# Designing a minibinder against the UPF0311 protein WSK_2983

A tryptophan in a loop is the most distinctive residue of this site on WSK_2983, a UPF0311 protein from Sphingomonadaceae. Around it lie a proline-rich loop, several strands and a helical stretch. All structures and outcomes here are computed predictions, untested by experiment.

Target sequence: MADTRHLFRIDVELGPMLDIGAVPAGHRRVIPITGGSFSGERLSGKVLPGGADWNLVRPDGTVYLWARYTLQADDGTLIMITNDGLQPGDPATMARILAGEPIDMSAWYAKTRPTFEVAGDKYAWLNQRIFVGSLLPAGPTAVSIDIEEML

Starting binder, 63 residues in two helices: SEDDDDDLAFAIWIMRNFGPPFMQYVDNKLKGKGLSDEEKEEEREKAAKKFLKFVRNVLKQNQ

Co-folded model of the target and the binder:
């Protein structure tokens, strides 16, 4: 069983969805990232505007998350984040909704594998560790992500 | 009240995150059934009503 240590929580502010529509791979959506913040024991800071989640609703209904954006730590250090993941939409869940059957939201699955790029020595360990993330509800124009470091 | 505002925010979050995958699932099930555009739209409306019931049920679970 893998041990983890909490890295930080990212509270991401989102712009209006850009709905590209049906493409060969599924349904493409682009959700701009307009700002936000992150907070953790070892570092905290801001989410810079300019990134997005270029997500894809796959033919089986699974949402493939594909976000890229820039963090700035409180000391000014810039950190690139790439955050790929899977969010529920599988056929079994959708079939239960269509049938009017109950869904247990406590088992909602939205997991990611973020990677980081940062220069210099202070946060170099971000380049060298494996992380996992969990998406959390945060409101109509926001999403939160709790990120854990694999030990 | 704050509870009503929280419920609205959560409902919007559910619709945003589950709505598009659900409608994609519905559209995929309607393919190849020989339905007219009008018939497809009727089926989509029926499915959307079931989706709204799902949203209401989830809100009750979180109270």
């Amino acid at each position: 069983m893998a041990d983890t240590r909490h890295l930080f929580r990212i509270d991401v502010e989102l712009g209006p969805m850009l709905d590209i529509g049906a493409v060969p791979a599924g349904h493409r959506r682009v959700i701009p990232i307009t700002g936000g913040s992150f907070s953790g024991e070892r570092l905290s800071g801001k989410v810079l505007p300019g990134g997005a989640d270029w997500n894809l609703v796959r033919p089986d209904g699974t949402v493939y998350l594909w976000a890229r954006y820039t963090l700035q730590a409180d000391d000014g250090t810039l950190i690139m984040i790439t955050n790929d993941g899977l969010q529920p939409g599988d056929p079994a869940t959708m079939a239960r909704i269509l049938a009017g059957e109950p869904i247990d939201m406590s088992a909602w699955y939205a997991k990611t594998r973020p990677t980081f790029e940062v220069a210099g020595d202070k946060y170099a360990w971000l380049n060298q560790r494996i992380f996992v993330g969990s998406l959390l509800p945060a409101g109509p124009t926001a999403v939160s992500i709790d990120i854990e470091e694999m030990l | 009240s704050e509870d009503d505002d929280d419920d609205l925010a959560f409902a919007i979050w559910i619709m945003r995150n589950f709505g598009p995958p659900f409608m994609q699932y519905v559209d995929n099930k309607l393919k190849g059934k020989g339905l007219s555009d009008e018939e497809k739209e009727e089926e989509r409306e029926k499915a959307a009503k079931k989706f709204l019931k799902f949203v209401r049920n989830v809100l009750k679970q979180n109270q």

Each candidate is made from the running best and compared with it. Mutations are always in the binder.

## 1. G32K

The binder's G32 sits in a loop, with no lasting target contact. What does a lysine do there?

Result: Predicted binding is essentially unchanged, and the starting design stays. The lysine finds no steady partner either.

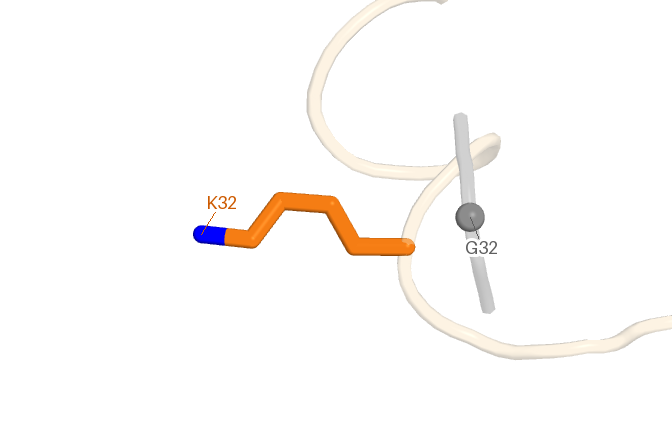
G32K, with no target residue near enough to draw; close-ups show old side chains in gray, new ones in orange and target residues in blue. Only one of the repeated predictions is pictured each time, with dashes for its possible hydrogen bonds; the discussion ignores those that don't recur across predictions.

## 2. Y25R

Y25, in helix 1, rests against the target's P91, M94 and A95. Can arginine take its place?

Result: Predicted affinity is lower, so tyrosine stays. The candidate cannot be placed reliably. A flexible, charged side chain probably suits this nonpolar patch less than a ring does.

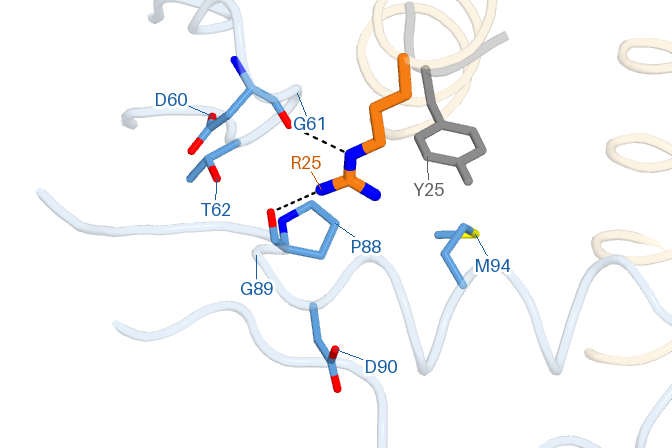
Y25R with target residues including P88, D90 and M94.

## 3. W13F and F18M

In helix 1, W13 touches the target's W108 and P137, while F18 meets its M94, M105 and W108. What follows from a smaller ring at 13 and a methionine at 18?

Result: The candidate outperforms in silico and becomes the running best. F13 keeps both partners and adds the target's L135, L136 and V143; M18 keeps M105 and W108. The binder's Q24 also gains a hydrogen bond to the backbone of target R58. The smaller ring may settle better into this hydrophobic pocket, but neither mutation can be credited alone.

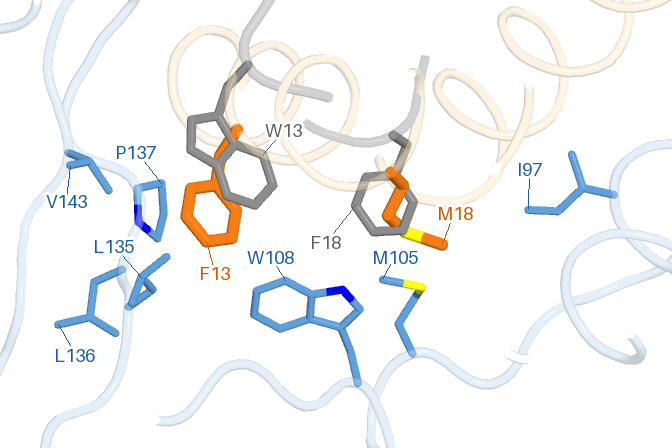
W13F and F18M with target M105, W108, L135, L136, P137 and V143.

## 4. F13L and V58W

F13 occupies the pocket beside target W108, and V58, in helix 2, touches target M105. How does leucine at 13 fare with tryptophan at 58?

Result: The predicted effect is strongly negative, and both mutations are dropped. No dependable pose emerges. The lost ring, crowding at 58, or both could be responsible.

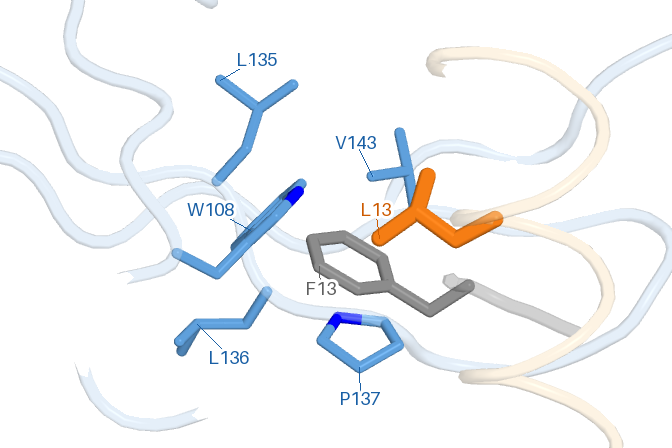
F13L with target W108, L135, L136, P137 and V143.

## 5. R16G and Y25L

R16, in helix 1, hydrogen-bonds to the backbone of target P140; Y25 covers the target's P91, M94 and A95. Can glycine and leucine stand in?

Result: Predicted binding is greatly reduced, with no trustworthy pose, and neither mutation is kept. Glycine lacks a hydrogen-bonding side chain and tends to loosen helices, while leucine offers less surface than tyrosine. Either could matter.

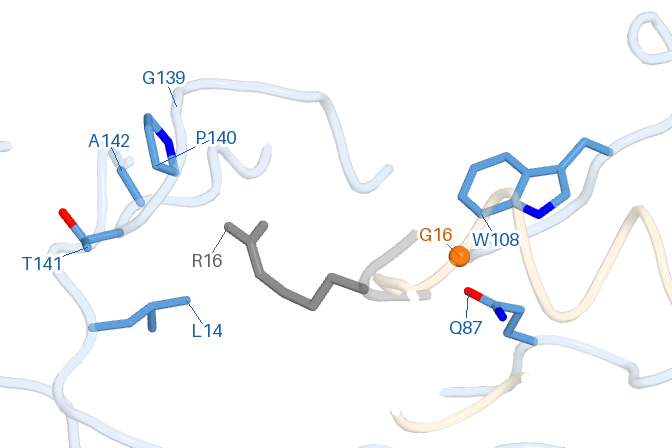
R16G, overlaid on the earlier design's pose, with target L14, Q87 and P140.

## 6. F13I

F13 contacts the target's W108, L135, L136, P137 and V143. What if isoleucine replaces it?

Result: This is predicted to be very damaging, and F13 stays. The binder's position becomes uncertain. Since tryptophan and phenylalanine both give a defined pose, the pocket seems to want an aromatic ring, beyond simple hydrophobicity.

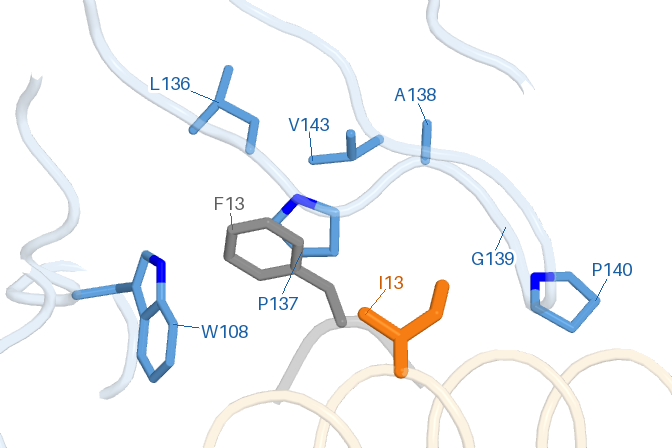
F13I with target W108, L136, P137 and V143.

## 7. A9R and V58A

A9, in helix 1, lies against target G139, and V58 against target M105. What happens when the first grows and the second shrinks?

Result: The candidate underperforms in silico, lacks a reliable pose and is set aside. Arginine may crowd the target loop, or alanine may fall short of M105.

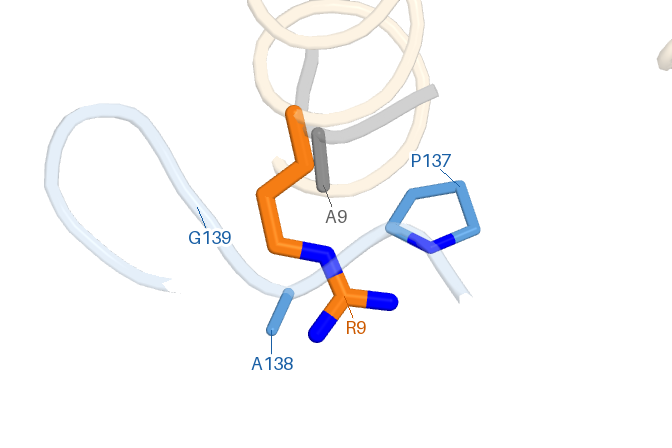
A9R with target P137, A138 and G139.

## 8. Q24M

Q24, in helix 1, hydrogen-bonds to the backbone of target R58. How does nonpolar methionine compare?

Result: Predicted affinity is higher, and M24 is carried forward. It lies across the target's V57, R58 and P59. Covering this surface probably repays more than the lost hydrogen bond, for which water could compete.

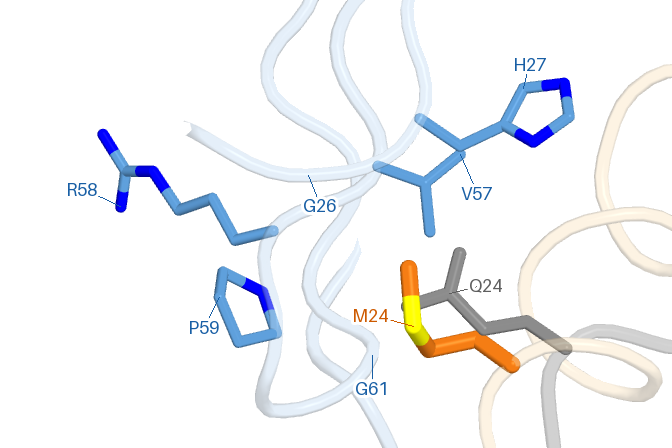
Q24M with target G26, V57, R58 and P59.

## 9. F22Y

F22, in helix 1, nestles against the target's M94, I97 and L98. What does an added hydroxyl do?

Result: Predicted affinity is much lower, so F22 remains. Tyrosine keeps the same partners, and the binder's P21 even gains target M94. The contacts do not explain the drop; burying a hydroxyl among nonpolar side chains may be costly.

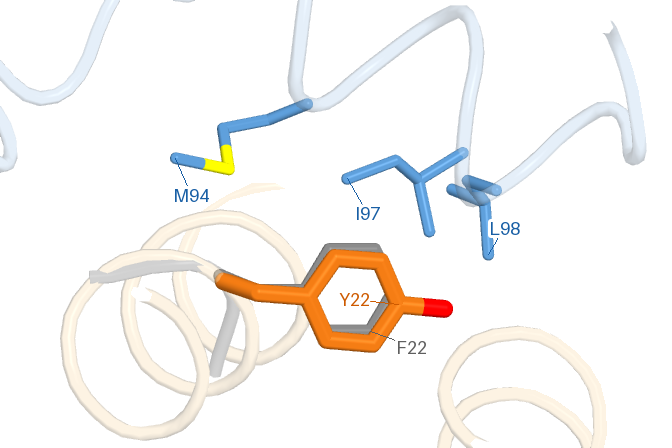
F22Y with target M94, I97 and L98.

## 10. P20W

P20, in helix 1, only grazes the target's R29 and V57. How does a large ring behave here?

Result: The mutation is predicted to be highly damaging and is discarded. W20 reaches target H27, but the binder's L8 loses target P140 and its M18 loses target M105. The bulk plausibly shifts the helix.

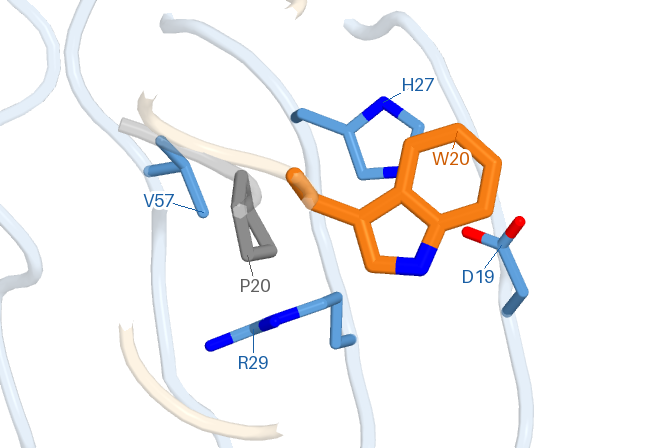
P20W with target H27, R29 and V57.

## 11. F22H

Can histidine replace F22 against the target's M94, I97 and L98?

Result: Predicted binding is sharply reduced, the pose is uncertain, and phenylalanine stays. Together with F22Y, this suggests that the patch disfavors polar atoms on the ring.

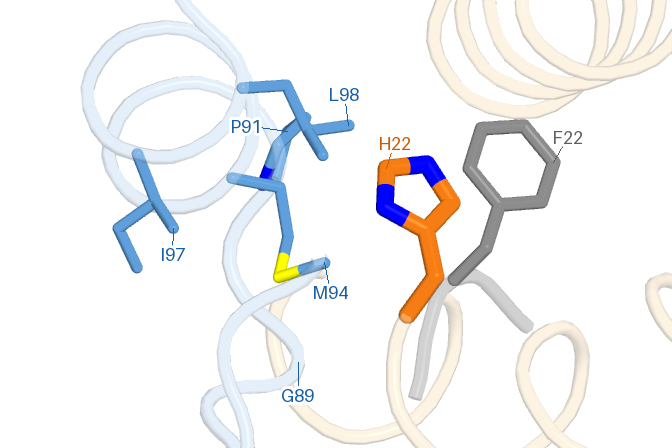
F22H with target P91, M94, I97 and L98.

## 12. F54L

From helix 2, F54 touches the target's I97, I103 and M105. What does leucine do in its place?

Result: The candidate underperforms badly in silico and is not kept. It has no convincing pose, perhaps because leucine is too small to span these hydrophobic residues.

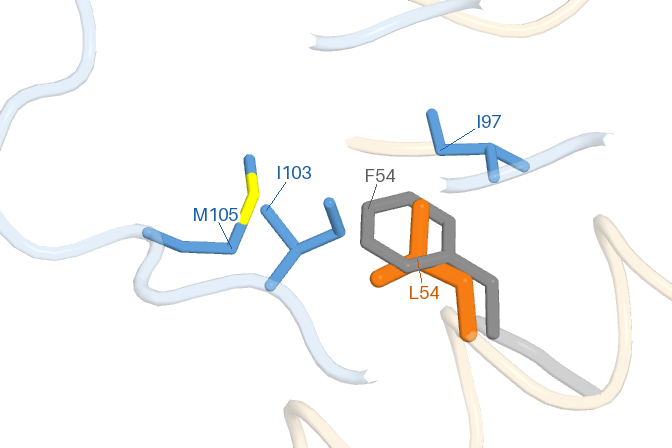
F54L with target I97, I103 and M105.

## 13. F10L

F10, in helix 1, leans on target P137. How does leucine fare here?

Result: The mutation is predicted to be advantageous and joins the running best. L10 only brushes P137, so contacts do not account for the gain. Leucine's preference for helices might help.

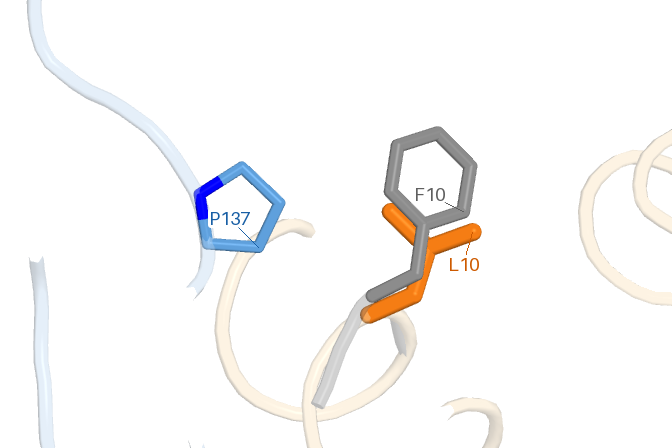
F10L with target P137.

## 14. I12S

I12, in helix 1, sits against target P140. What follows from a small, polar serine?

Result: The predicted effect is positive, and S12 is carried forward. It still touches P140. The binder's A9 gains target A138 and its R16 gains target L14, while its N17 loses target W108. A smaller side chain may let the helix sit closer to the loop.

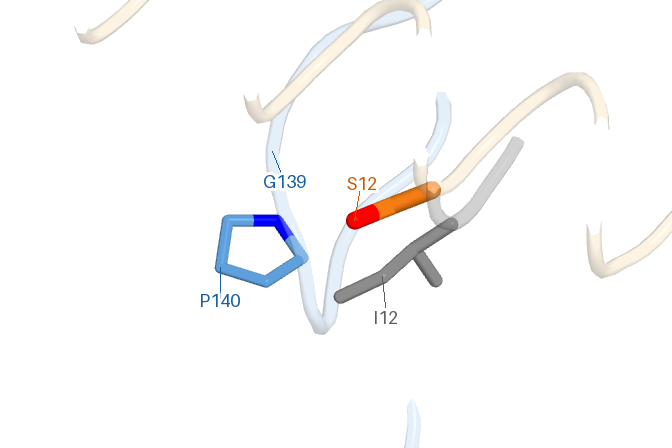
I12S with target G139 and P140.

## 15. P20L and N28K

In helix 1, P20 now rests on target R29, and N28 skims target P59. What do leucine and lysine change?

Result: The pair is predicted to be tolerated, with no clear gain, so the running best stands. L20 meets the target's H27, R29 and V57, and K28 hydrogen-bonds to the backbone of P59. However, the binder's P21 loses target V63, and its M24 loses target R58 and P59. Gains and losses may cancel.

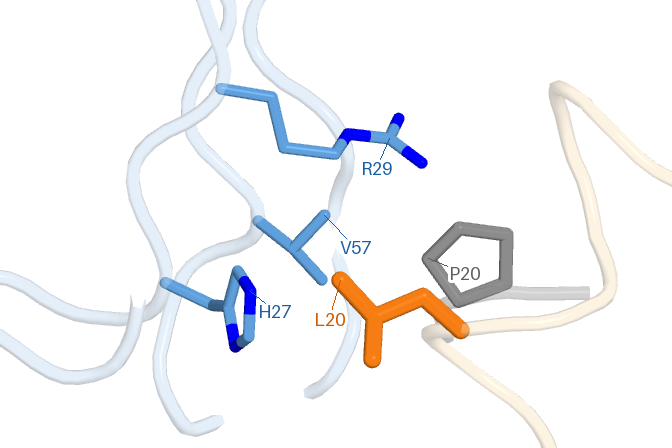
P20L with target H27, R29 and V57.

## 16. K29V

The binder's K29, in helix 1, has no steady target partner. Does valine make a difference?

Result: Predicted binding is about the same, and lysine stays. Valine makes no lasting contact either, which probably explains the indifference.

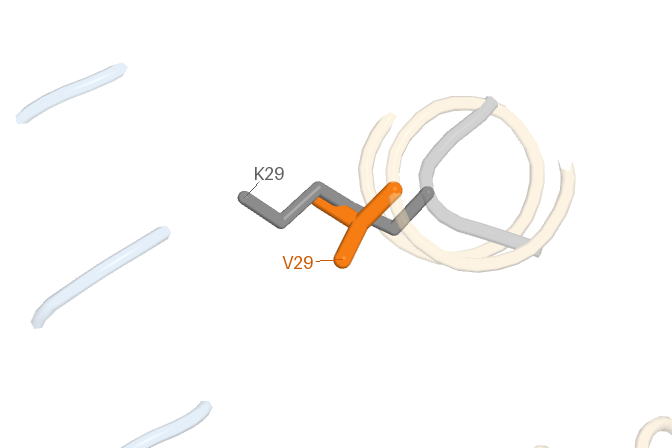
K29V, with no target residue near enough to draw.

## 17. L10N and R16H

L10 lightly touches target P137. R16 lies against target L14 and hydrogen-bonds to the backbone of target P140, while its own backbone bonds to target R29. Can asparagine and histidine take over?

Result: Predicted affinity is far lower, and both mutations are dropped. N10 grazes the target's G139 and P140. H16 keeps the R29 bond and meets target M17, but loses L14 and P140. The binder's P21 gains target G61, while its L8, A9 and M24 lose target P140, A138 and R58, respectively. Histidine may be too short, though asparagine could share the blame.

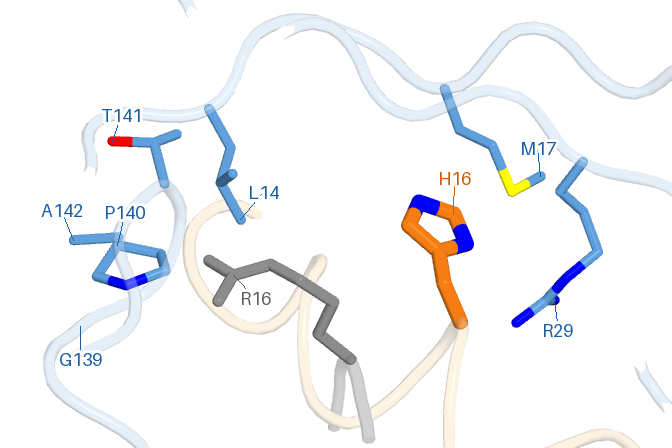
R16H with target L14, M17, R29 and P140.

## What this target wants

The overall best is candidate 14, carrying F10L, I12S, W13F, F18M and Q24M. Its predicted binding is greatly improved over the start, and its interface is modelled with confidence.

Final sequence: SEDDDDDLALASFIMRNMGPPFMMYVDNKLKGKGLSDEEKEEEREKAAKKFLKFVRNVLKQNQ

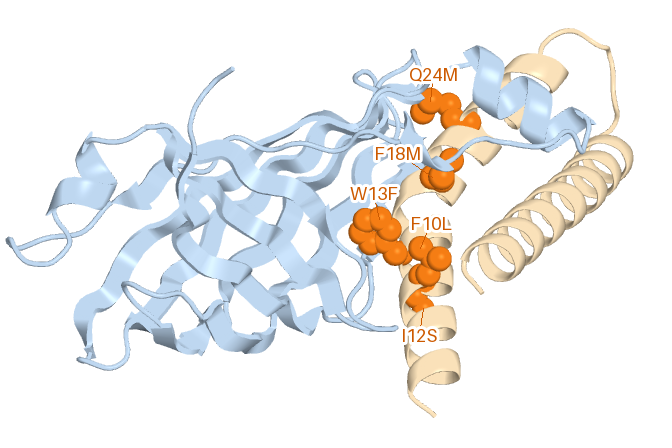
The final complex, with the target pale blue, the binder pale orange and side chains that differ from the start as orange spheres.

The predictions favor a largely hydrophobic interface built on aromatic rings. Binder F13 fills the pocket by target W108, F22 meets target M94, I97 and L98, Y25 covers target P91, M94 and A95, and F54 spans target I97, I103 and M105. Methionine suits position 24, over the target's V57 to P59, and leucine suits position 10.

Small residues at binder positions 9 and 12 fit beside the target loop around P140. R16, with its bond to that loop, and M18 and V58, against target M105, look worth keeping, although none was varied alone.

The predictions argue against polar rings at 22, aliphatic replacements at 13 or 54, arginine at 25 and tryptophan at 20. Binder positions 29 and 32 stay clear of the target and accept the substitutions tried.